# Mutations at a Designed Interface with a bS18-Alanine N-Acetyltransferase

The target is the [ribosomal protein bS18]-alanine N-acetyltransferase from a Mollicutes bacterium.

Target sequence: MIREYDSRDIMYIEQIGQVISENYKFKINPFIKCYVYDLGAKIVGFVVFSVMYEQTEIIDIAVAEEEQRKSIGTKLLQAVLSECKKQNCESVTLEVRNSNKKAISFYKKLGFREISTRKSYYHDGEDALIMIKMVV

Starting binder sequence: MDAYDEIFNYLESKMKEFIQMDITIEEFLEKMKEETKKIFKELGNPPNEKYGMKSDDYEVTVRVRKVNGKLEAMAVLKTIYQ

Backbone model:
């Protein structure tokens, strides 16, 4: 079900990523990883993350709107937590819009907690809430 | 001004310089890694920290540490979406 992306997935990742931004682009750069949720006939979700020594950062996570079932996002995040543990990372962090109460609640249910705020992080001047989960 | 601010200001200046160059993302990140190691060497290995530098639609995050007696760095670029 969950696997590393390959080049054939990029077009679908960009389509799914439109839930994040209508001009979402998948960018390859050093130290990022991307997992996809594969249903066999199509992919329905992805997560982009980086492993930087003892800390993993979630960069993007998205589930296709027609497939936004509760378990897909959870399973993608659990795969990142498992990879973080394999890499001997101590924690996973993410940024989320301070106003995005649904996503904040979702992350809290998975054991993330709020640790700080990055002021005016987003283009419209909204703050980012920084959340962390320890993986020890 | 503390060591964190000096390092941040230096790296932010380099990021703004390199972003204007006609180079790949990989080349850009490699340049950022080298500048990170350079400033840490000059400052005598200050404590490990993470530096996140925003410019327009992007954030570059760098981390540095000493591994097996050598300075190593990682750099990641991400897009800040609306």

Every structure and every outcome below is computed; none is a measured affinity.

## D57E

D57 sits in a binder loop, where it hydrogen-bonds to the target's H123 and packs against it. The mutation keeps the negative charge and lengthens the side chain by one carbon.

Against the baseline, here the starting design, D57E likely ties on binding, so the baseline stands. In the model, E57 only grazes H123 and the hydrogen bond is gone. That the prediction hardly moves suggests this contact contributes little.

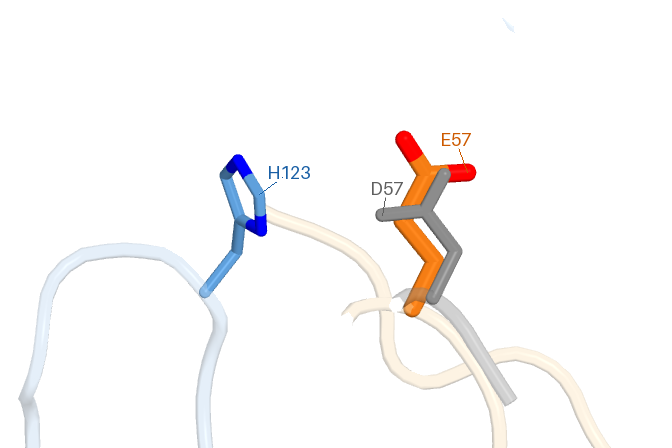
D57E in close-up, with the old side chain in gray, the new one in orange and the target's H123 in blue. Here and below, any dashes link polar atoms that lie close in one sampled model; a bond that most other predictions lack is treated as absent in the text.

## E72D and A75K

Both residues lie on the binder's second strand. E72 bonds to the target's Y53 through its backbone, while A75 lightly touches F31 and M52. The mutant shortens one acidic side chain and replaces a tiny neutral one with a long, charged one.

The double mutant's grip on the target is predicted to be far looser than before, and the baseline is kept. Neither new residue has a reliable modelled position, so no new contacts can be read. Placing a lysine's charge beside nonpolar F31 and M52 may be costly, but the two mutations are not separated.

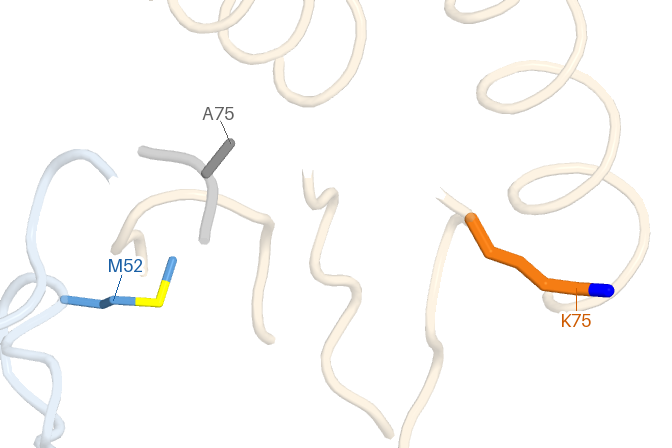
A75K laid onto the earlier design's pose, with the target's M52.

## I80V

I80, in a loop near the binder's C-terminus, packs on the target's Y121 and Y122. Valine is also nonpolar, but one carbon smaller.

The binder bearing I80V is predicted to engage the target as tightly as the baseline does, and the baseline is unchanged. V80 still packs on both tyrosines, though K54 loses a hydrogen bond to the backbone of S120. A likely reason for the tie is that either greasy side chain suits this aromatic pair.

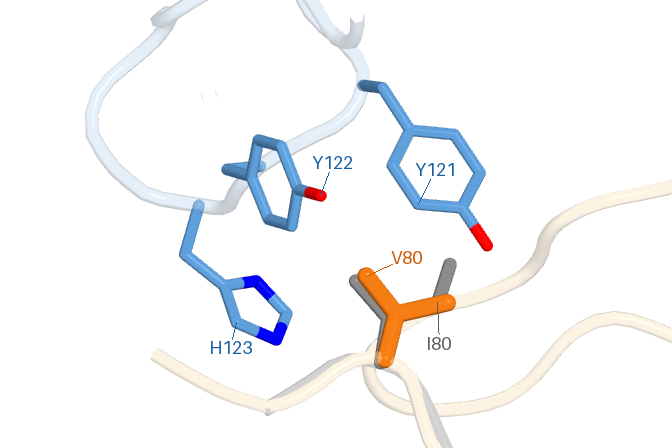
I80V in close-up, with the target's Y121, Y122 and H123.

## L29F and K54E

L29, on the binder's second helix, packs on the target's N29. K54, in a loop, packs on Y121 and hydrogen-bonds to the backbone of S120 and Y121. The mutant gains an aromatic ring at 29 and reverses the charge at 54.

If L29F and K54E are introduced into the binder together, binding is predicted to improve by a wide margin. This mutant becomes the baseline.

F29 itself has no steady contact with the target, and E54 merely brushes Y121. The new contacts come from the binder's N-terminus: D2 forms a salt bridge with K27, while Y4 packs on K27 and hydrogen-bonds to N29. Some are lost too, including K33's packing on F31. The larger ring at 29 may help position the N-terminal segment, but the contacts do not prove it, and the mutations are still paired.

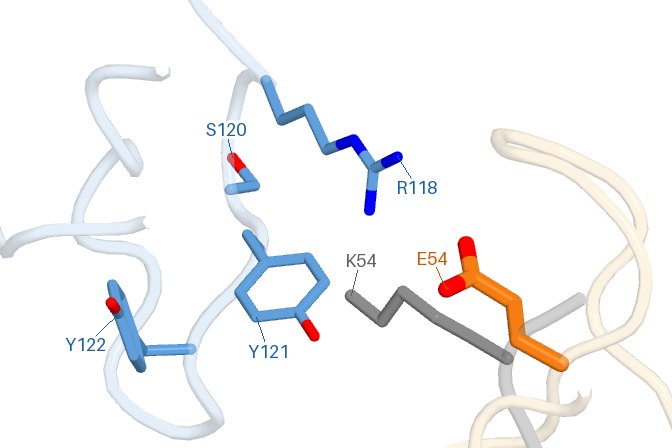
K54E in close-up, with the target's R118, S120, Y121 and Y122.

## Y4H

Y4, on the binder's first helix, packs on the target's K27 and hydrogen-bonds to N29. Histidine has a smaller, more polar ring.

The Y4H change seems to hurt, with a large predicted loss, and the baseline stays. H4 has no reliable modelled position, so its contacts are unknown. Histidine lacks tyrosine's larger ring and its hydroxyl, which probably matters beside K27 and N29.

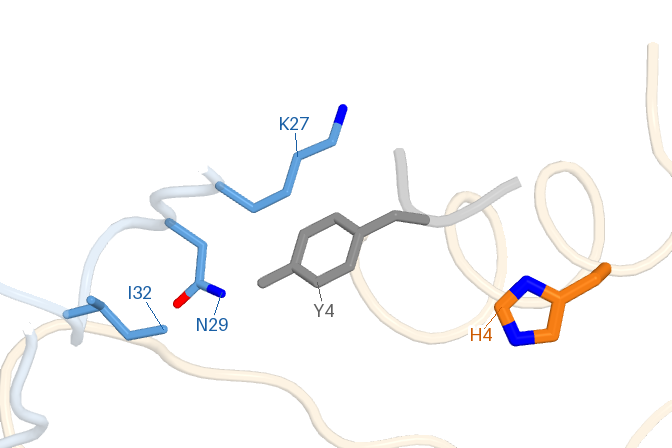
Y4H laid onto the earlier design's pose, with the target's K27, N29 and I32.

## L77D

L77, on the second strand, lightly touches the target's N29 and I32. The mutation swaps a greasy side chain for a short, negatively charged one.

L77D is likely a setback, and a large one by prediction; the baseline is retained. D77 cannot be placed with confidence. A charge next to nonpolar I32 is a plausible cause, although the slight original contact does not explain so large a drop.

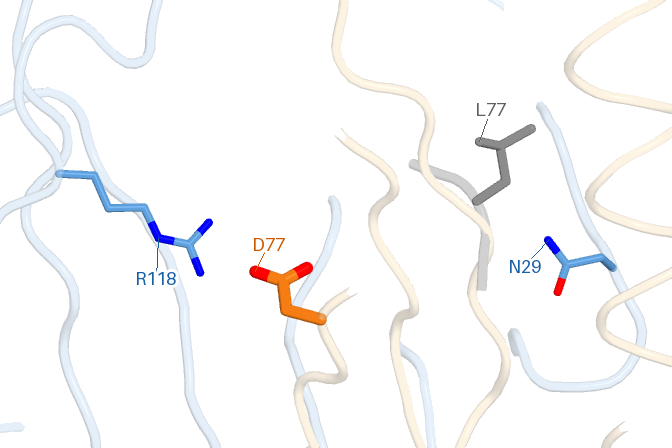
L77D laid onto the earlier design's pose, with the target's N29 and R118.

## D57N

In the current baseline, D57 still hydrogen-bonds to the target's H123 but no longer packs on it. Asparagine is nearly the same size and carries no charge.

Against the baseline, D57N likely ties on binding, and nothing is carried forward. N57 just grazes H123, without the hydrogen bond. As with D57E, losing that bond costs little in the prediction, so neither the charge nor the exact length seems critical here.

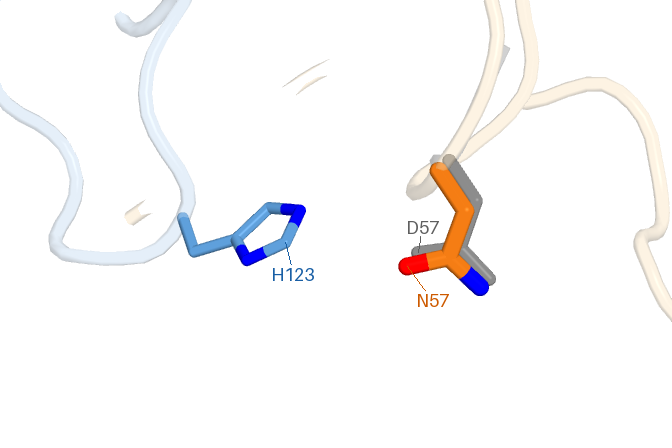
D57N in close-up, with the target's H123.

## Y4L and Y81F

Y4 packs on the target's K27 and hydrogen-bonds to N29. Y81, in the C-terminal loop, packs on I20, S21 and Y24 and hydrogen-bonds to the backbone of K25. Both mutations remove a tyrosine hydroxyl.

The double mutant's grip on the target is predicted to be much looser than before, so the baseline holds. L4 still packs on K27 and F81 keeps its three packing partners, but both hydrogen bonds vanish. V76 also loses its packing on S50. The missing hydroxyls are the likely common thread, though the share owed to each position is unknown.

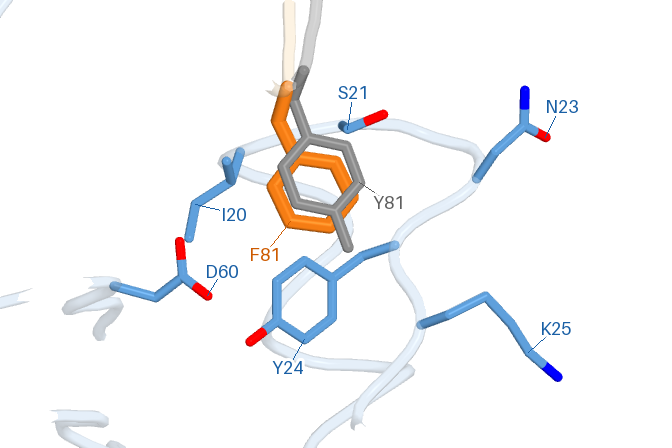
Y81F in close-up, with the target's I20, S21, N23, Y24, K25 and D60.

## V62I

V62, on the binder's first strand, lightly touches the target's M52. Isoleucine adds one carbon and stays nonpolar.

The binder bearing V62I is predicted to engage the target as tightly as the baseline does, and the baseline is not replaced. I62 touches M52 just as lightly, while V76 loses its packing on S50. So small a change at a marginal contact plausibly leaves binding alone.

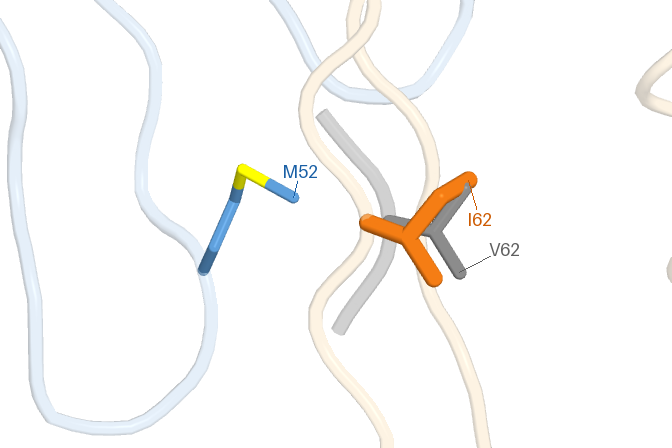
V62I in close-up, with the target's M52.

## V64I and L77F

V64, on the first strand, grazes the target's Y53; L77, on the second, grazes N29 and I32. Both replacements are larger and nonpolar.

If V64I and L77F are introduced into the binder, binding is predicted to weaken severely. The baseline remains. Both new side chains graze the same residues as before, and the only listed loss is T61's packing on M52. These contacts do not explain the size of the drop; added bulk may be hard to fit, but which mutation matters is unresolved.

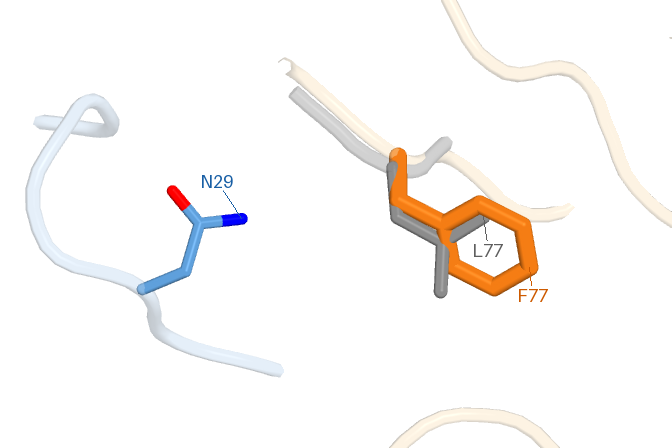
L77F in close-up, with the target's N29.

## E54K

E54, in the loop before the first strand, only brushes the target's Y121. This mutation restores the lysine of the starting design, now with F29 in place.

The E54K change seems to help: the prediction is better, though not by the widest of margins, and this mutant becomes the baseline. K54 packs on Y121 and hydrogen-bonds to its backbone. Nearby, E59 now packs on Y121, and D56 packs on H123 and bonds to it through its side chain, while D57 loses its bond to H123. Lysine's longer reach is a likely reason.

The baseline now differs from the starting design only by L29F, so the large gain seen earlier does not depend on K54E.

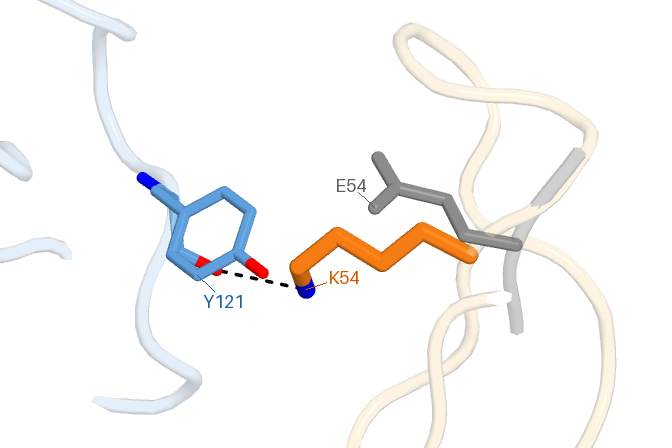
E54K in close-up, with the target's Y121.

## E59F

E59, on the first strand, forms a salt bridge with the target's R118 and both hydrogen-bonds to and packs on Y121. It also lies near E95, a like charge. Phenylalanine is aromatic and uncharged.

E59F is likely a setback, with a large predicted loss, and the baseline is kept. F59 packs on R118 and Y121, but the salt bridge and hydrogen bond disappear. Contacts from Y4, Y51 and D56 are lost as well. Packing alone probably cannot replace the charge pairing with R118.

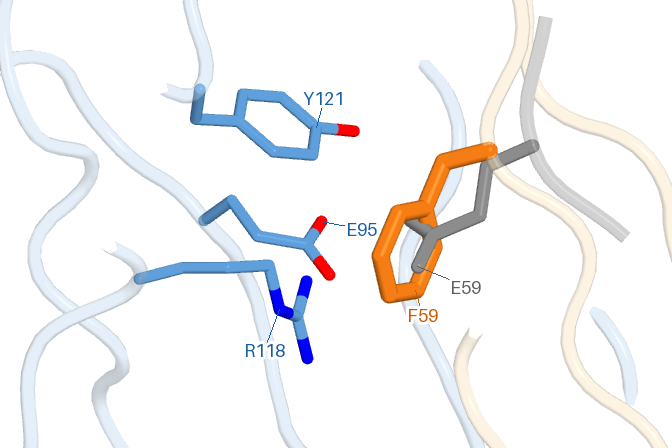
E59F in close-up, with the target's E95, R118 and Y121.

## R63M and A73Y

R63, on the first strand, packs on the target's M52, Y53 and Q55 and hydrogen-bonds to Q55. A73, on the second, lightly touches F31 and Y53. The mutant exchanges a long charged side chain for a nonpolar one and a tiny one for a bulky ring.

Against the baseline, R63M with A73Y likely loses on binding by a wide margin, and is dropped. M63 keeps M52 and Y53 but loses Q55, while Y73 packs on F31. D57 and Q82 gain hydrogen bonds to H123, yet Y51 loses its bond to the backbone of K119. Losing the polar link to Q55 may contribute, but the pair does not show which mutation is to blame.

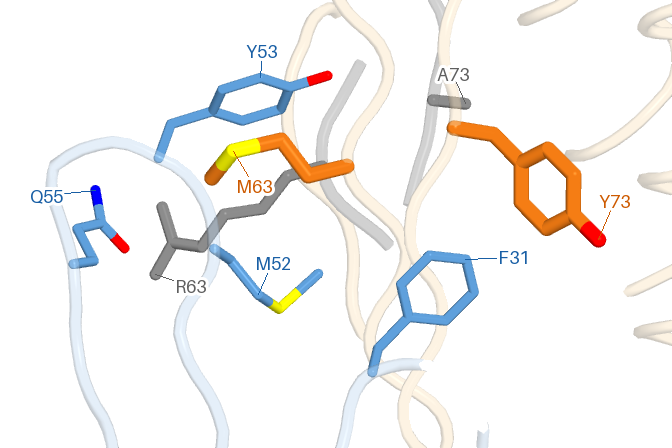
R63M and A73Y in close-up, with the target's F31, M52, Y53 and Q55.

## K54W and A73M

K54 packs on the target's Y121 and hydrogen-bonds to its backbone; A73 lightly touches F31 and Y53. Tryptophan is a large, uncharged aromatic, and methionine is longer than alanine.

The double mutant's grip on the target is predicted to be far looser than before, and the baseline stands. W54 packs on R118 and Y121 without the hydrogen bond, and M73 touches what A73 did. Y51 and D56 also lose hydrogen bonds. Tryptophan's loss of lysine's polar contact is one likely factor, with A73M's part unknown.

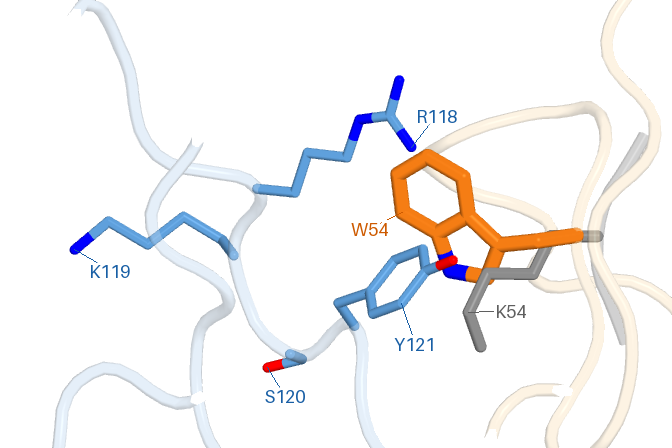
K54W in close-up, with the target's R118, K119, S120 and Y121.

## R63Y

R63 again starts with packing on the target's M52, Y53 and Q55 and a hydrogen bond to Q55. Here it changes alone, to an uncharged aromatic.

The binder bearing R63Y is predicted to engage the target far less tightly than the baseline does, so R63 stays. Y63 packs on M52 and Y53 but has no contact with Q55, the same loss seen with M63. T61 and V76 lose packing too. Arginine's polar reach to Q55 is probably what matters.

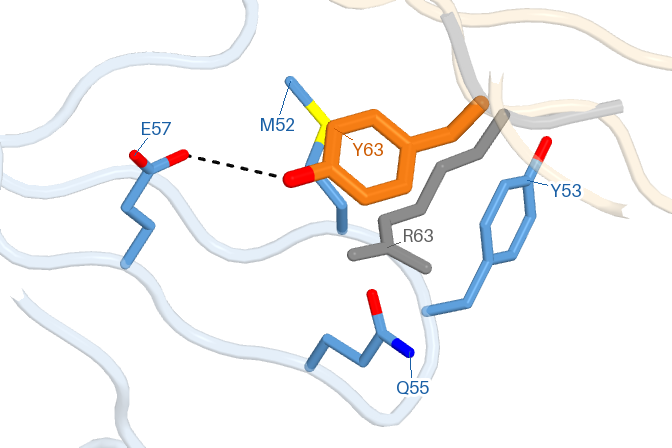
R63Y in close-up, with the target's M52, Y53, Q55 and E57.

## E6K and N45L

E6, on the first helix, and N45, in a loop, have no steady contact with the target. The mutant reverses one charge and makes one polar side chain greasy.

If E6K and N45L are introduced into the binder, binding is predicted to stay about the same, and the baseline does not change. K6 and L45 make no steady contact either, which plausibly accounts for the tie.

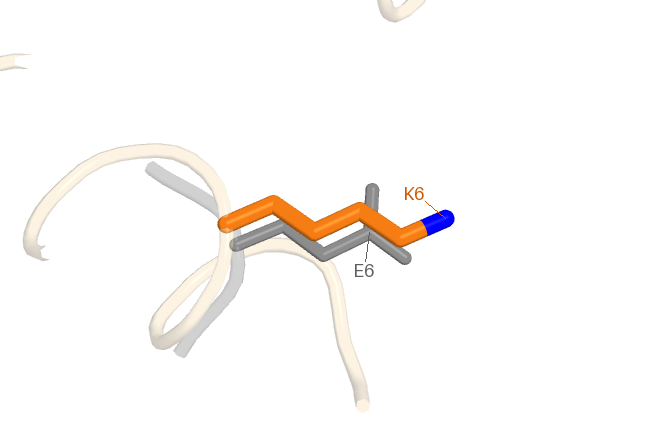
E6K in close-up, where no target residue is close enough to be drawn.

## D5W and M74I

D5, on the first helix, forms a salt bridge with the target's K27. M74, on the second strand, packs on F31, M52 and Y53. The mutant puts a large aromatic at 5 and a branched nonpolar side chain at 74.

The D5W and M74I change seems to hurt, with a plain predicted loss, and the baseline stays. W5 packs on K27, I28 and N29, and I74 keeps all three partners. F8 and M15 even gain packing on F31, while V76 loses S50. Losing the charge pairing with K27 is a likely cause, though the mutations are not separated.

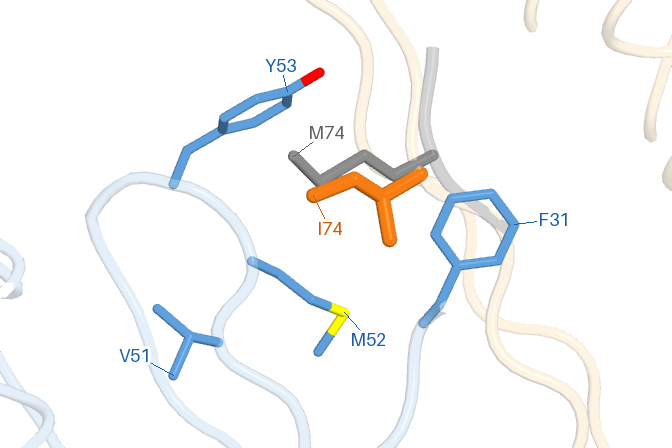
M74I in close-up, with the target's F31, V51, M52 and Y53.

## The best design

The best design is the E54K mutant, which is the starting binder with L29F alone. It is predicted to bind far better than the start.

Final binder sequence: MDAYDEIFNYLESKMKEFIQMDITIEEFFEKMKEETKKIFKELGNPPNEKYGMKSDDYEVTVRVRKVNGKLEAMAVLKTIYQ

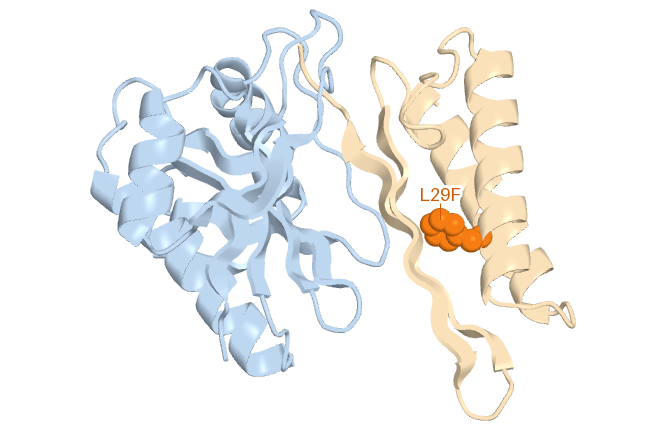
The whole final complex, with the target in pale blue, the binder in pale orange and the side chain that differs from the start, F29, as orange spheres.

## What this target wants from a binder

The predictions favor three groups of contacts. Near the target's K27 and N29, they favor acidic side chains at D2 and D5 and a tyrosine at 4; both replacements of Y4 fare badly, though one came with Y81F. F29 supports the best design without steadily touching the target itself.

Along the target's strand from S50 to Q55, they favor nonpolar side chains at M74 and V76 and a long, polar, positively charged one at R63. Tyrosine at 63 fails alone, and methionine fails alongside A73Y.

Around R118 to H123, they favor an acid at E59, lysine at 54 and a modest greasy side chain at 80. Y81 fills a separate spot beside I20, S21 and Y24.

The predictions advise against trading E59 or R63 for an aromatic, and against a charge at L77. Bulk at 54, 73 or 77 is suspect, but was tried there only in pairs. Positions 57 and 62 tolerate the small changes tried, as do 6 and 45, which lie away from the target. The broader lesson is that added packing does not reliably make up for a lost salt bridge or hydrogen bond.